# Mutating an antibody Fv against a bacterial RecG domain-containing protein

The target is a bacterial ATP-dependent DNA helicase RecG C-terminal domain-containing protein.

Target sequence: MIKTIYQDKYNPNKTWEVTSMSHGFYLKQFICNKQFGRGLRTTREYIKSIGILDMKIITRWEEPER

Starting heavy and light chains, each numbered sequentially: VH: QVQLQESGPGLVKPSETLSLTCTVSGSSISGYDWHWVRQPPGKGLEGLGVINVSGFIDYNSALMSRVTISKDNSKSQVSLKMSSLTAADTAVYYCARDDFPTEDYVWGQGTTVTVSS VL: DIQMTQSPSSLSASLGDRVTISCSASQGDDISVNWYQQKPDGTVKLLIYYNYMLQSGVPSRFSGSGSGTDYTLTISSLQPEDIATYYCQQDFDEVLTFGGGTKLEIK

A model of the two together, with the target as the first chain:
């Protein structure tokens, strides 16, 4: 699975974690490096629709799927 | 202004199936997460399940065999079905909208369901 | 499952009093906790999200704090319209999980 951290366009203390898995996507948001709310099982279409894919990438890495 | 209104039968017999509808005005159904929550008399709030913005559904593990949640964008409705009712299912039932990016919750007015012979 | 233990179950206080309501999570470290107000007519309203963030339109006399597994809601100066039942809710699992509630009455 591939994890990508995006920097929010407007809030410098907010980041988005997109996890791309073989069976779908998982989205988390963080404020001041703490998870804000629950994670969301989702689609690429939703992630694109809220503008995340156009944000600046901070980091990206790969992990084994469990 | 967003408004959520639950509606349903009010009185239902044991072993029957409950059908509730949450009618939404001032908001689309798409773009949000939709929760069902209940409150038995004199007791606290209990989450029943959610249908999220992407269509994925999660249920309260204690109830998951009996609960079904769905949505209908064309009718501006979110629905709950609960089978095999008992007196323990007597409660006020609420729907709630959650905006995932902002964590903004809007609650319905609630509808009372009594399960009795 | 994360269980939320809320105390006290009921509370009686005078107008102008400082009121504190406690909530404890069965597990987790620095989880996301929301606080709700339920008026006697059954209306439910979000007060505090993310432990301490005040929802738009909520009076500044409401505040939230806490860390780890222990969280509090504080009303700095109790007003007549604050007669309600208050619930904490953990926002970490997909399905909402609430504390048992605190019924607040005015003497």
């Amino acid at each position: 699975m591939i994890k990508t951290i995006y920097q929010d366009k407007y809030n410098p203390n907010k980041t988005w974690e997109v996890t791309s898995m073989s069976h779908g996507f998982y989205l988390k948001q963080f404020i001041c490096n703490k998870q804000f709310g629950r994670g969301l099982r989702t689609t690429r279409e939703y992630i694109k629709s809220i503008g995340i894919l156009d944000m600046k990438i901070i980091t990206r890495w790969e992990e084994p799927e469990r | 202004q967003v408004q959520l209104q639950e509606s349903g039968p009010g009185l239902v017999k044991p072993s029957e199936t409950l059908s509730l509808t949450c009618t939404v005005s001032g908001s689309s159904i798409s773009g949000y997460d939709w929760h069902w929550v209940r409150q038995p008399p004199g007791k606290g709030l209990e989450g029943l399940g959610v249908i999220n913005v992407s269509g994925f559904i999660d249920y309260n593990s204690a109830l998951m065999s009996r609960v079904t949640i769905s949505k209908d964008n064309s009718k501006s409705q979110v629905s709950l079905k609960m089978s095999s009712l008992t007196a323990a299912d007597t409660a006020v039932y609420y729907c709630a909208r959650d905006d995932f990016p902002t964590e903004d919750y809007v609650w319905g007015q609630g509808t009372t369901v009594t399960v009795s012979s | 499952d994360i269980q939320m233990t809320q105390s006290p179950s009921s509370l009686s206080a005078s107008l102008g009093d400082r009121v504190t309501i406690s909530c404890s999570a069965s597990q987790g470290d620095d989880i996301s906790v929301n606080w709700y107000q339920q008026k006697p007519d059954g209306t439910v309203k979000l007060l505090i999200y993310y432990n301490y963030m005040l929802q738009s339109g909520v009076p500044s006399r409401f505040s939230g704090s806490g860390s780890g597994t222990d969280y509090t809601l504080t009303i700095s100066s109790l007003q007549p319209e604050d007669i309600a039942t208050y619930y904490c809710q953990q926002d970490f699992d997909e399905v909402l999980t609430f504390g048992g509630g605190t019924k607040l009455e005015i003497k």

All structures and binding outcomes here are computed predictions, untested by experiment.

## Light Tyr50 to Arg

The starting Fv is our first working design. Its light Tyr50, in CDR-L2, rests against target Ile31 and Phe36 and hydrogen-bonds to the target backbone at Ile31 and Lys34. Changing it to Arg weakens predicted binding, so Tyr stays.

Arg keeps the Phe36 contact and the bond to Ile31, but loses the Ile31 packing and the bond to Lys34. New heavy-chain bonds to target Arg41 do not compensate. An aromatic ring probably fits this nonpolar patch better than a flexible, charged side chain.

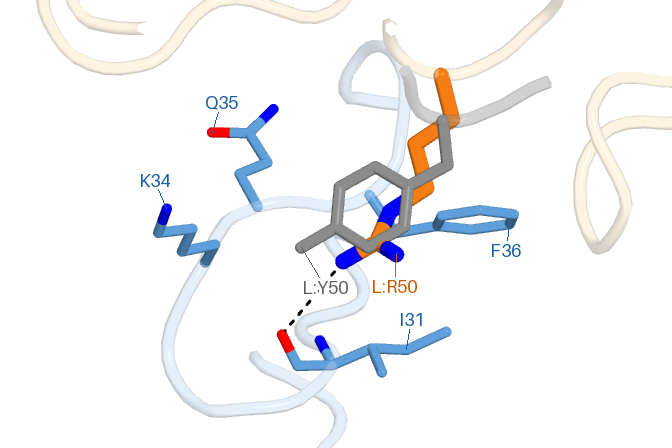
Light Tyr50 (gray) to Arg (orange), with target Ile31, Lys34, Gln35 and Phe36 in blue. Only one of the repeated predictions is pictured each time, with dashes for its possible hydrogen bonds; the description keeps to bonds found in a majority of the models.

## Light Asp30 to Asn

Light Asp30, in CDR-L1, lies against target Lys34. The Asn mutant looks like a wash in the prediction and is not kept.

Asn makes no lasting target contact, while light Glu94 gains a hydrogen bond to the backbone of target Arg41. Either the Lys34 contact matters little or the changes offset each other.

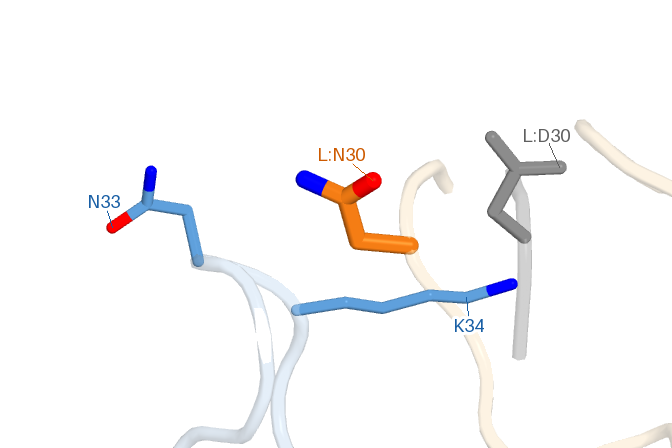
Light Asp30 to Asn, with target Asn33 and Lys34.

## Light Glu94 to Asp

Light Glu94, in CDR-L3, only grazes target Arg38. The binder bearing Asp here is predicted to hold the target about as well as the working design, which stands.

Asp brushes target Arg38 and Gly39, and light Asp30 leaves target Lys34. Shortening an acid at the fringe of the interface seems to matter little.

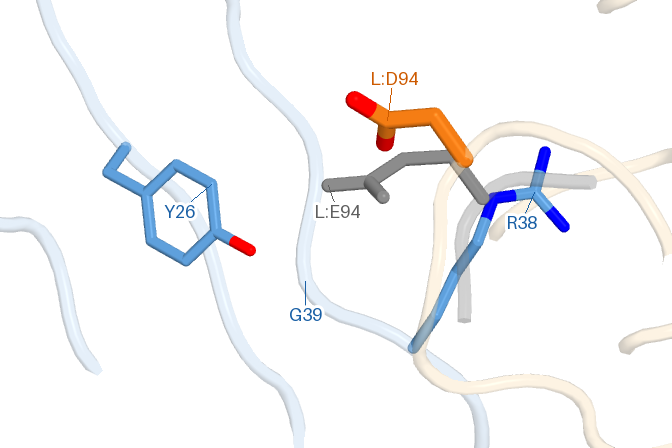
Light Glu94 to Asp, with target Tyr26, Arg38 and Gly39.

## Heavy Phe100 to Arg and light Asp30 to Ser

Heavy Phe100, in CDR-H3, nestles against target Leu27, Gln29 and Leu40, and its backbone hydrogen-bonds to Gln29. It becomes Arg, while light Asp30, beside target Lys34, becomes Ser. Per the model, the pair probably lowers affinity sharply, and both are dropped.

The variant cannot be placed reliably on the target, so its contacts are unknown. Putting a charge among leucines is a plausible cost, but this variant cannot separate the mutations.

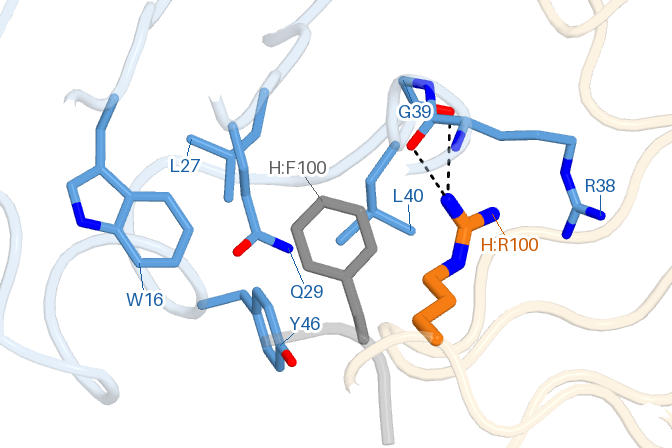
Heavy Phe100 to Arg, with target residues including Leu27, Gln29 and Leu40.

## Heavy Phe100 to Asn

Now heavy Phe100 changes alone, giving up its ring on target Leu27, Gln29 and Leu40 for an amide. Next to the working design, the Asn variant is predicted to bind far worse.

Again no dependable binding mode emerges. A small polar side chain probably cannot cover the leucines as the ring does, and Phe stays.

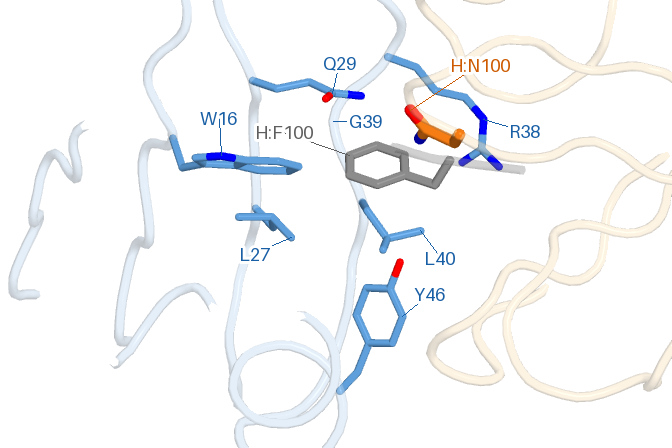
Heavy Phe100 to Asn, laid onto the earlier design's pose, with target residues including Leu27, Gln29 and Leu40.

## Heavy Phe100 to Leu

Leu offers the same target patch of Leu27, Gln29 and Leu40 a nonpolar side chain without a ring. Heavy Phe100 to Leu greatly weakens predicted binding and is rejected.

This complex is also too uncertain to read contacts from. Hydrophobicity alone appears insufficient, and the site probably needs the size and flat face of Phe.

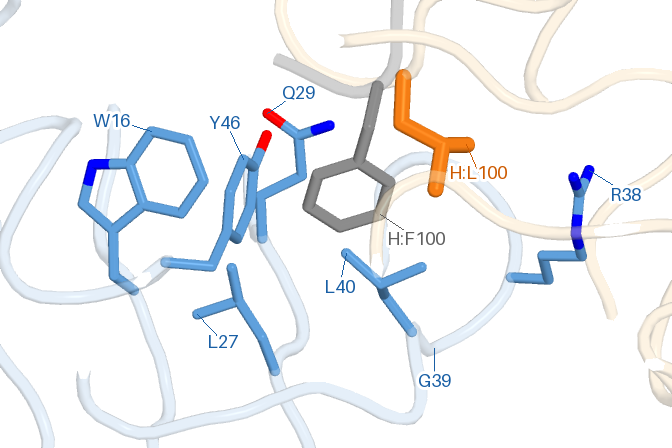
Heavy Phe100 to Leu, with target residues including Trp16, Leu27 and Leu40.

## Heavy Thr102 to Ile

Heavy Thr102, in CDR-H3, makes only glancing contact with target Phe36. In the prediction, the Ile mutant looks like a step backward, so Thr remains.

Ile gains no more hold on Phe36. Meanwhile heavy Phe100 loses its packing against target Gln29, heavy Pro101 its backbone bond to target Lys14, and light Tyr50 its packing against target Ile31. The bulkier residue may shift the loop and unsettle its neighbors.

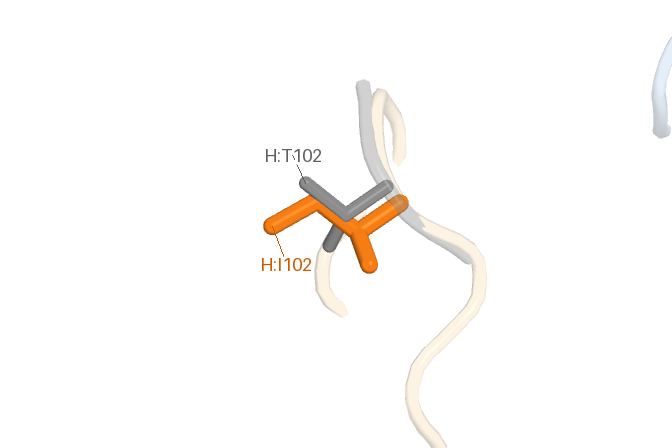
Heavy Thr102 to Ile, with no target residue near enough to be drawn.

## Heavy Glu103 to Leu

Heavy Glu103, also in CDR-H3, lies across target Phe36 and Gly37. The binder bearing Leu here is predicted to stick better than the working design, and takes its place.

Leu covers the same residues, and light Phe92 gains contact with target Gln35. Glu had no salt bridge to the target, so Leu probably supplies the packing without the cost of pulling a charge out of water.

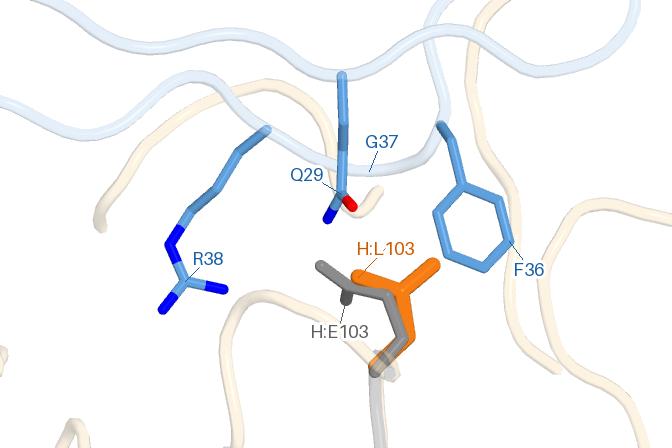
Heavy Glu103 to Leu, with target Gln29, Phe36, Gly37 and Arg38.

## Heavy Ser54 to His and light Asp30 to Gly

Heavy Ser54, in CDR-H2, touches and hydrogen-bonds to target Thr42, while light Asp30 rests on target Lys34. Per the model, changing them to His and Gly probably lowers affinity a great deal. Neither is carried forward.

His keeps the Thr42 contacts and reaches target Tyr46, which heavy Val53 no longer meets. Gly only skims target Gln35. Heavy Tyr105 loses a hydrogen bond to target Arg38, and light Ser32 leaves target Gly37. His may crowd its neighbor, although Gly could share the blame.

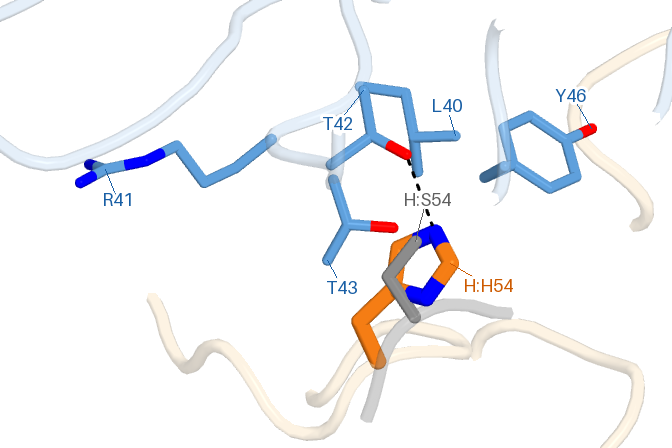
Heavy Ser54 to His, with target residues including Thr42, Thr43 and Tyr46.

## Heavy Ser54 to Gly and heavy Pro101 to Val

Heavy Ser54, bonded to target Thr42, becomes Gly. Heavy Pro101 in CDR-H3, whose backbone now bonds to target Gln29, becomes Val. Next to the working design, this variant is predicted to bind better, and both mutations are carried forward.

Gly gives up the hydrogen bond and just brushes target Thr42 and Thr43. Val keeps the Gln29 bond and adds packing against target Trp16. Light Tyr50 shifts a bond from the target backbone at Ile31 to Gln35, while light Asp30 and Ser32 lose contacts. Nonpolar contact with Trp16 is an appealing explanation, but Gly may also relax CDR-H2, and neither mutation is tested alone.

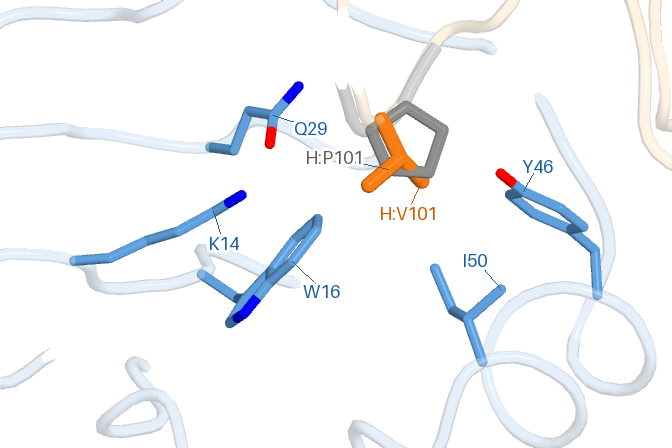
Heavy Pro101 to Val, with target residues including Lys14, Trp16 and Gln29.

## Heavy Asp58 to Glu and light Asp30 to Asn

Neither heavy Asp58, in CDR-H2, nor light Asp30 consistently touches the target in the working design. Changing them to Glu and Asn has essentially no effect on predicted binding, and they are left as they were.

The longer Glu just reaches target Arg41, and Asn stays free. Both positions seem too peripheral for such conservative changes to count.

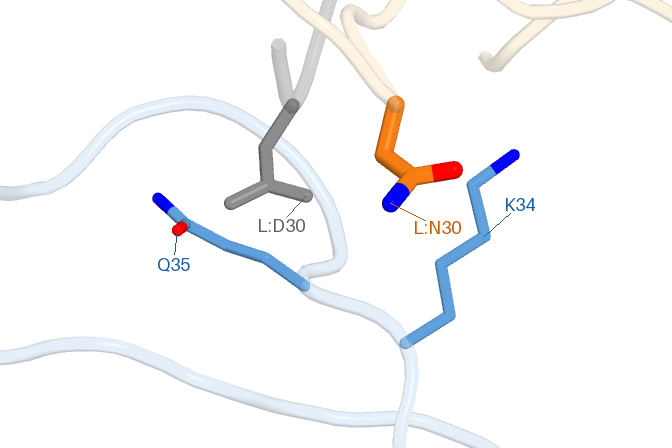
Light Asp30 to Asn, with target Lys34 and Gln35.

## Heavy Asp33 to Ser

Heavy Asp33, in CDR-H1, forms a salt bridge with target Arg38. The Ser mutant looks like an improvement in the prediction and becomes the working design.

Ser has no stable target contact, and light Tyr50 loses packing against target Lys34, so the contacts do not explain the gain. Possibly Arg38 is already well served by heavy Asp98 and light Asp91, and another acid costs more in repulsion and lost hydration than it returns.

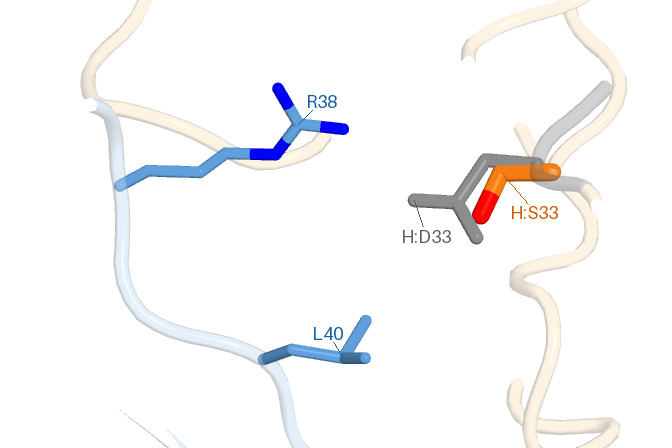
Heavy Asp33 to Ser, with target Arg38 and Leu40.

## Light Phe92 to Tyr

Light Phe92, in CDR-L3, now only grazes target Arg38. The binder bearing Tyr is expected to stick about as well as the working design, so Phe is retained.

Tyr finds no regular partner on the target, which suggests that its added hydroxyl has little to do.

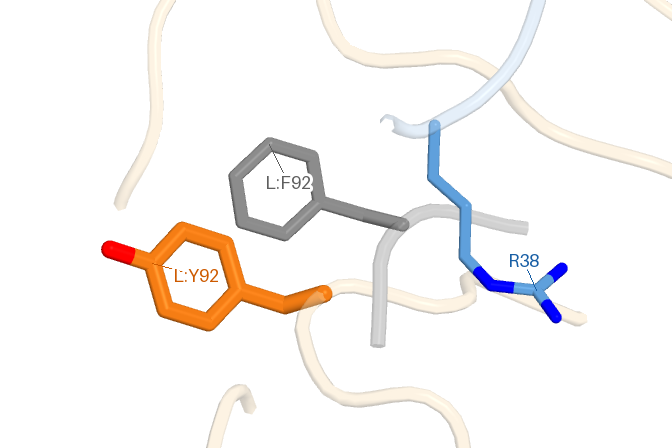
Light Phe92 to Tyr, with target Arg38.

## Heavy Gly54 to Arg

Heavy Gly54 lightly touches target Thr42 and Thr43. Per the model, Arg here probably lowers affinity steeply, and Gly stays.

Arg lies against target Thr42 and Tyr46 and hydrogen-bonds to Thr43. Light Asp91 gains a backbone bond with target Arg38, while light Tyr50 loses its bond to target Gln35. Added contacts need not help. As with His earlier, a large residue reaching Tyr46 may strain the overall fit.

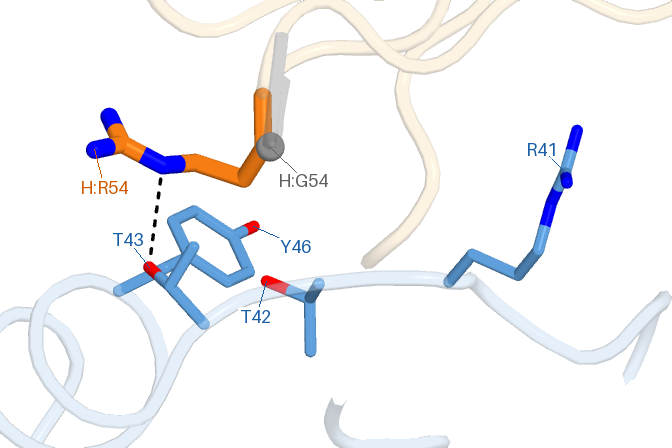
Heavy Gly54 to Arg, with target Arg41, Thr42, Thr43 and Tyr46.

## Light Asp91 to Asn

Light Asp91, in CDR-L3, makes a salt bridge with target Arg38. Next to the working design, the Asn variant is predicted to bind about equally well, and it is not adopted.

Asn hardly meets Arg38, but light Glu94 forms a salt bridge with it instead. A nearby acid apparently stands in for the lost one.

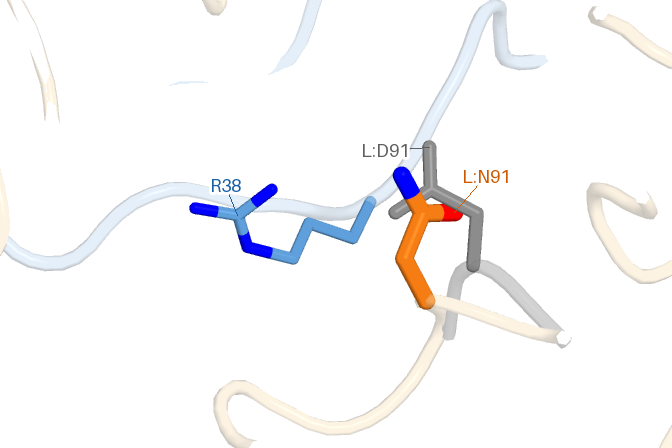
Light Asp91 to Asn, with target Arg38.

## Heavy Val53 to Leu

Heavy Val53, in CDR-H2, sits against target Leu40 and Tyr46. Lengthening it to Leu severely weakens predicted binding, so Val is kept.

Leu touches the same residues, and heavy Phe100 loses contact with target Gly39. That small change hardly explains so large a drop, though the longer side chain may wedge the surfaces apart.

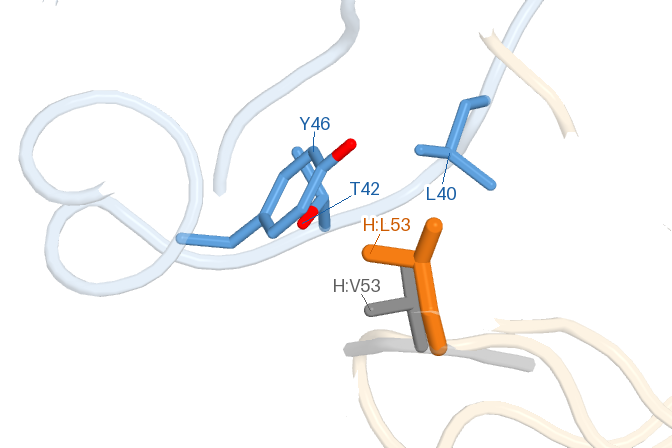
Heavy Val53 to Leu, with target Leu40, Thr42 and Tyr46.

## The final design and what the target wants

The best design carries heavy Asp33 to Ser, Ser54 to Gly, Pro101 to Val and Glu103 to Leu, with the light chain unchanged. It is predicted to bind far better than the start, and its interface is modelled with confidence.

Final sequences: VH: QVQLQESGPGLVKPSETLSLTCTVSGSSISGYSWHWVRQPPGKGLEGLGVINVGGFIDYNSALMSRVTISKDNSKSQVSLKMSSLTAADTAVYYCARDDFVTLDYVWGQGTTVTVSS VL: DIQMTQSPSSLSASLGDRVTISCSASQGDDISVNWYQQKPDGTVKLLIYYNYMLQSGVPSRFSGSGSGTDYTLTISSLQPEDIATYYCQQDFDEVLTFGGGTKLEIK

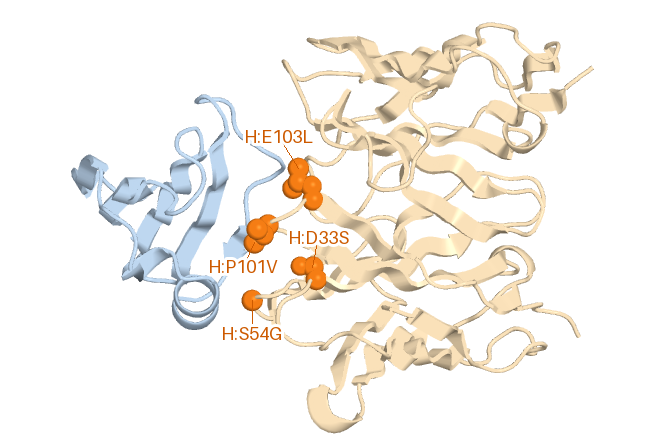
The final complex, with the target in pale blue, the binder in pale orange and the side chains that differ from the start as orange spheres.

The predictions favor closely fitted nonpolar contacts from CDR-H3. Heavy position 100 wants Phe against target Leu27, Gln29, Gly39 and Leu40. Heavy Leu103 suits target Phe36 and Gly37, and light Tyr50 adds an aromatic contact with Phe36. Heavy Val101, on target Trp16, is favored in combination with heavy Gly54.

In CDR-H2, the predictions favor compact residues at heavy 53 and 54. Heavy Asn52 and Phe56 engage the target strand from Leu40 to Thr42, though neither is varied. Target Arg38 pairs with heavy Asp98 and light Asp91, but the latter appears replaceable, and Ser is preferred to a further acid at heavy 33.

The predictions argue against Asn or Leu, and probably Arg, at heavy 100, against added bulk at heavy 53, 54 or 102, and against Arg at light 50. Conservative changes at heavy 58 and light 30, 92 and 94 are expected to accomplish little.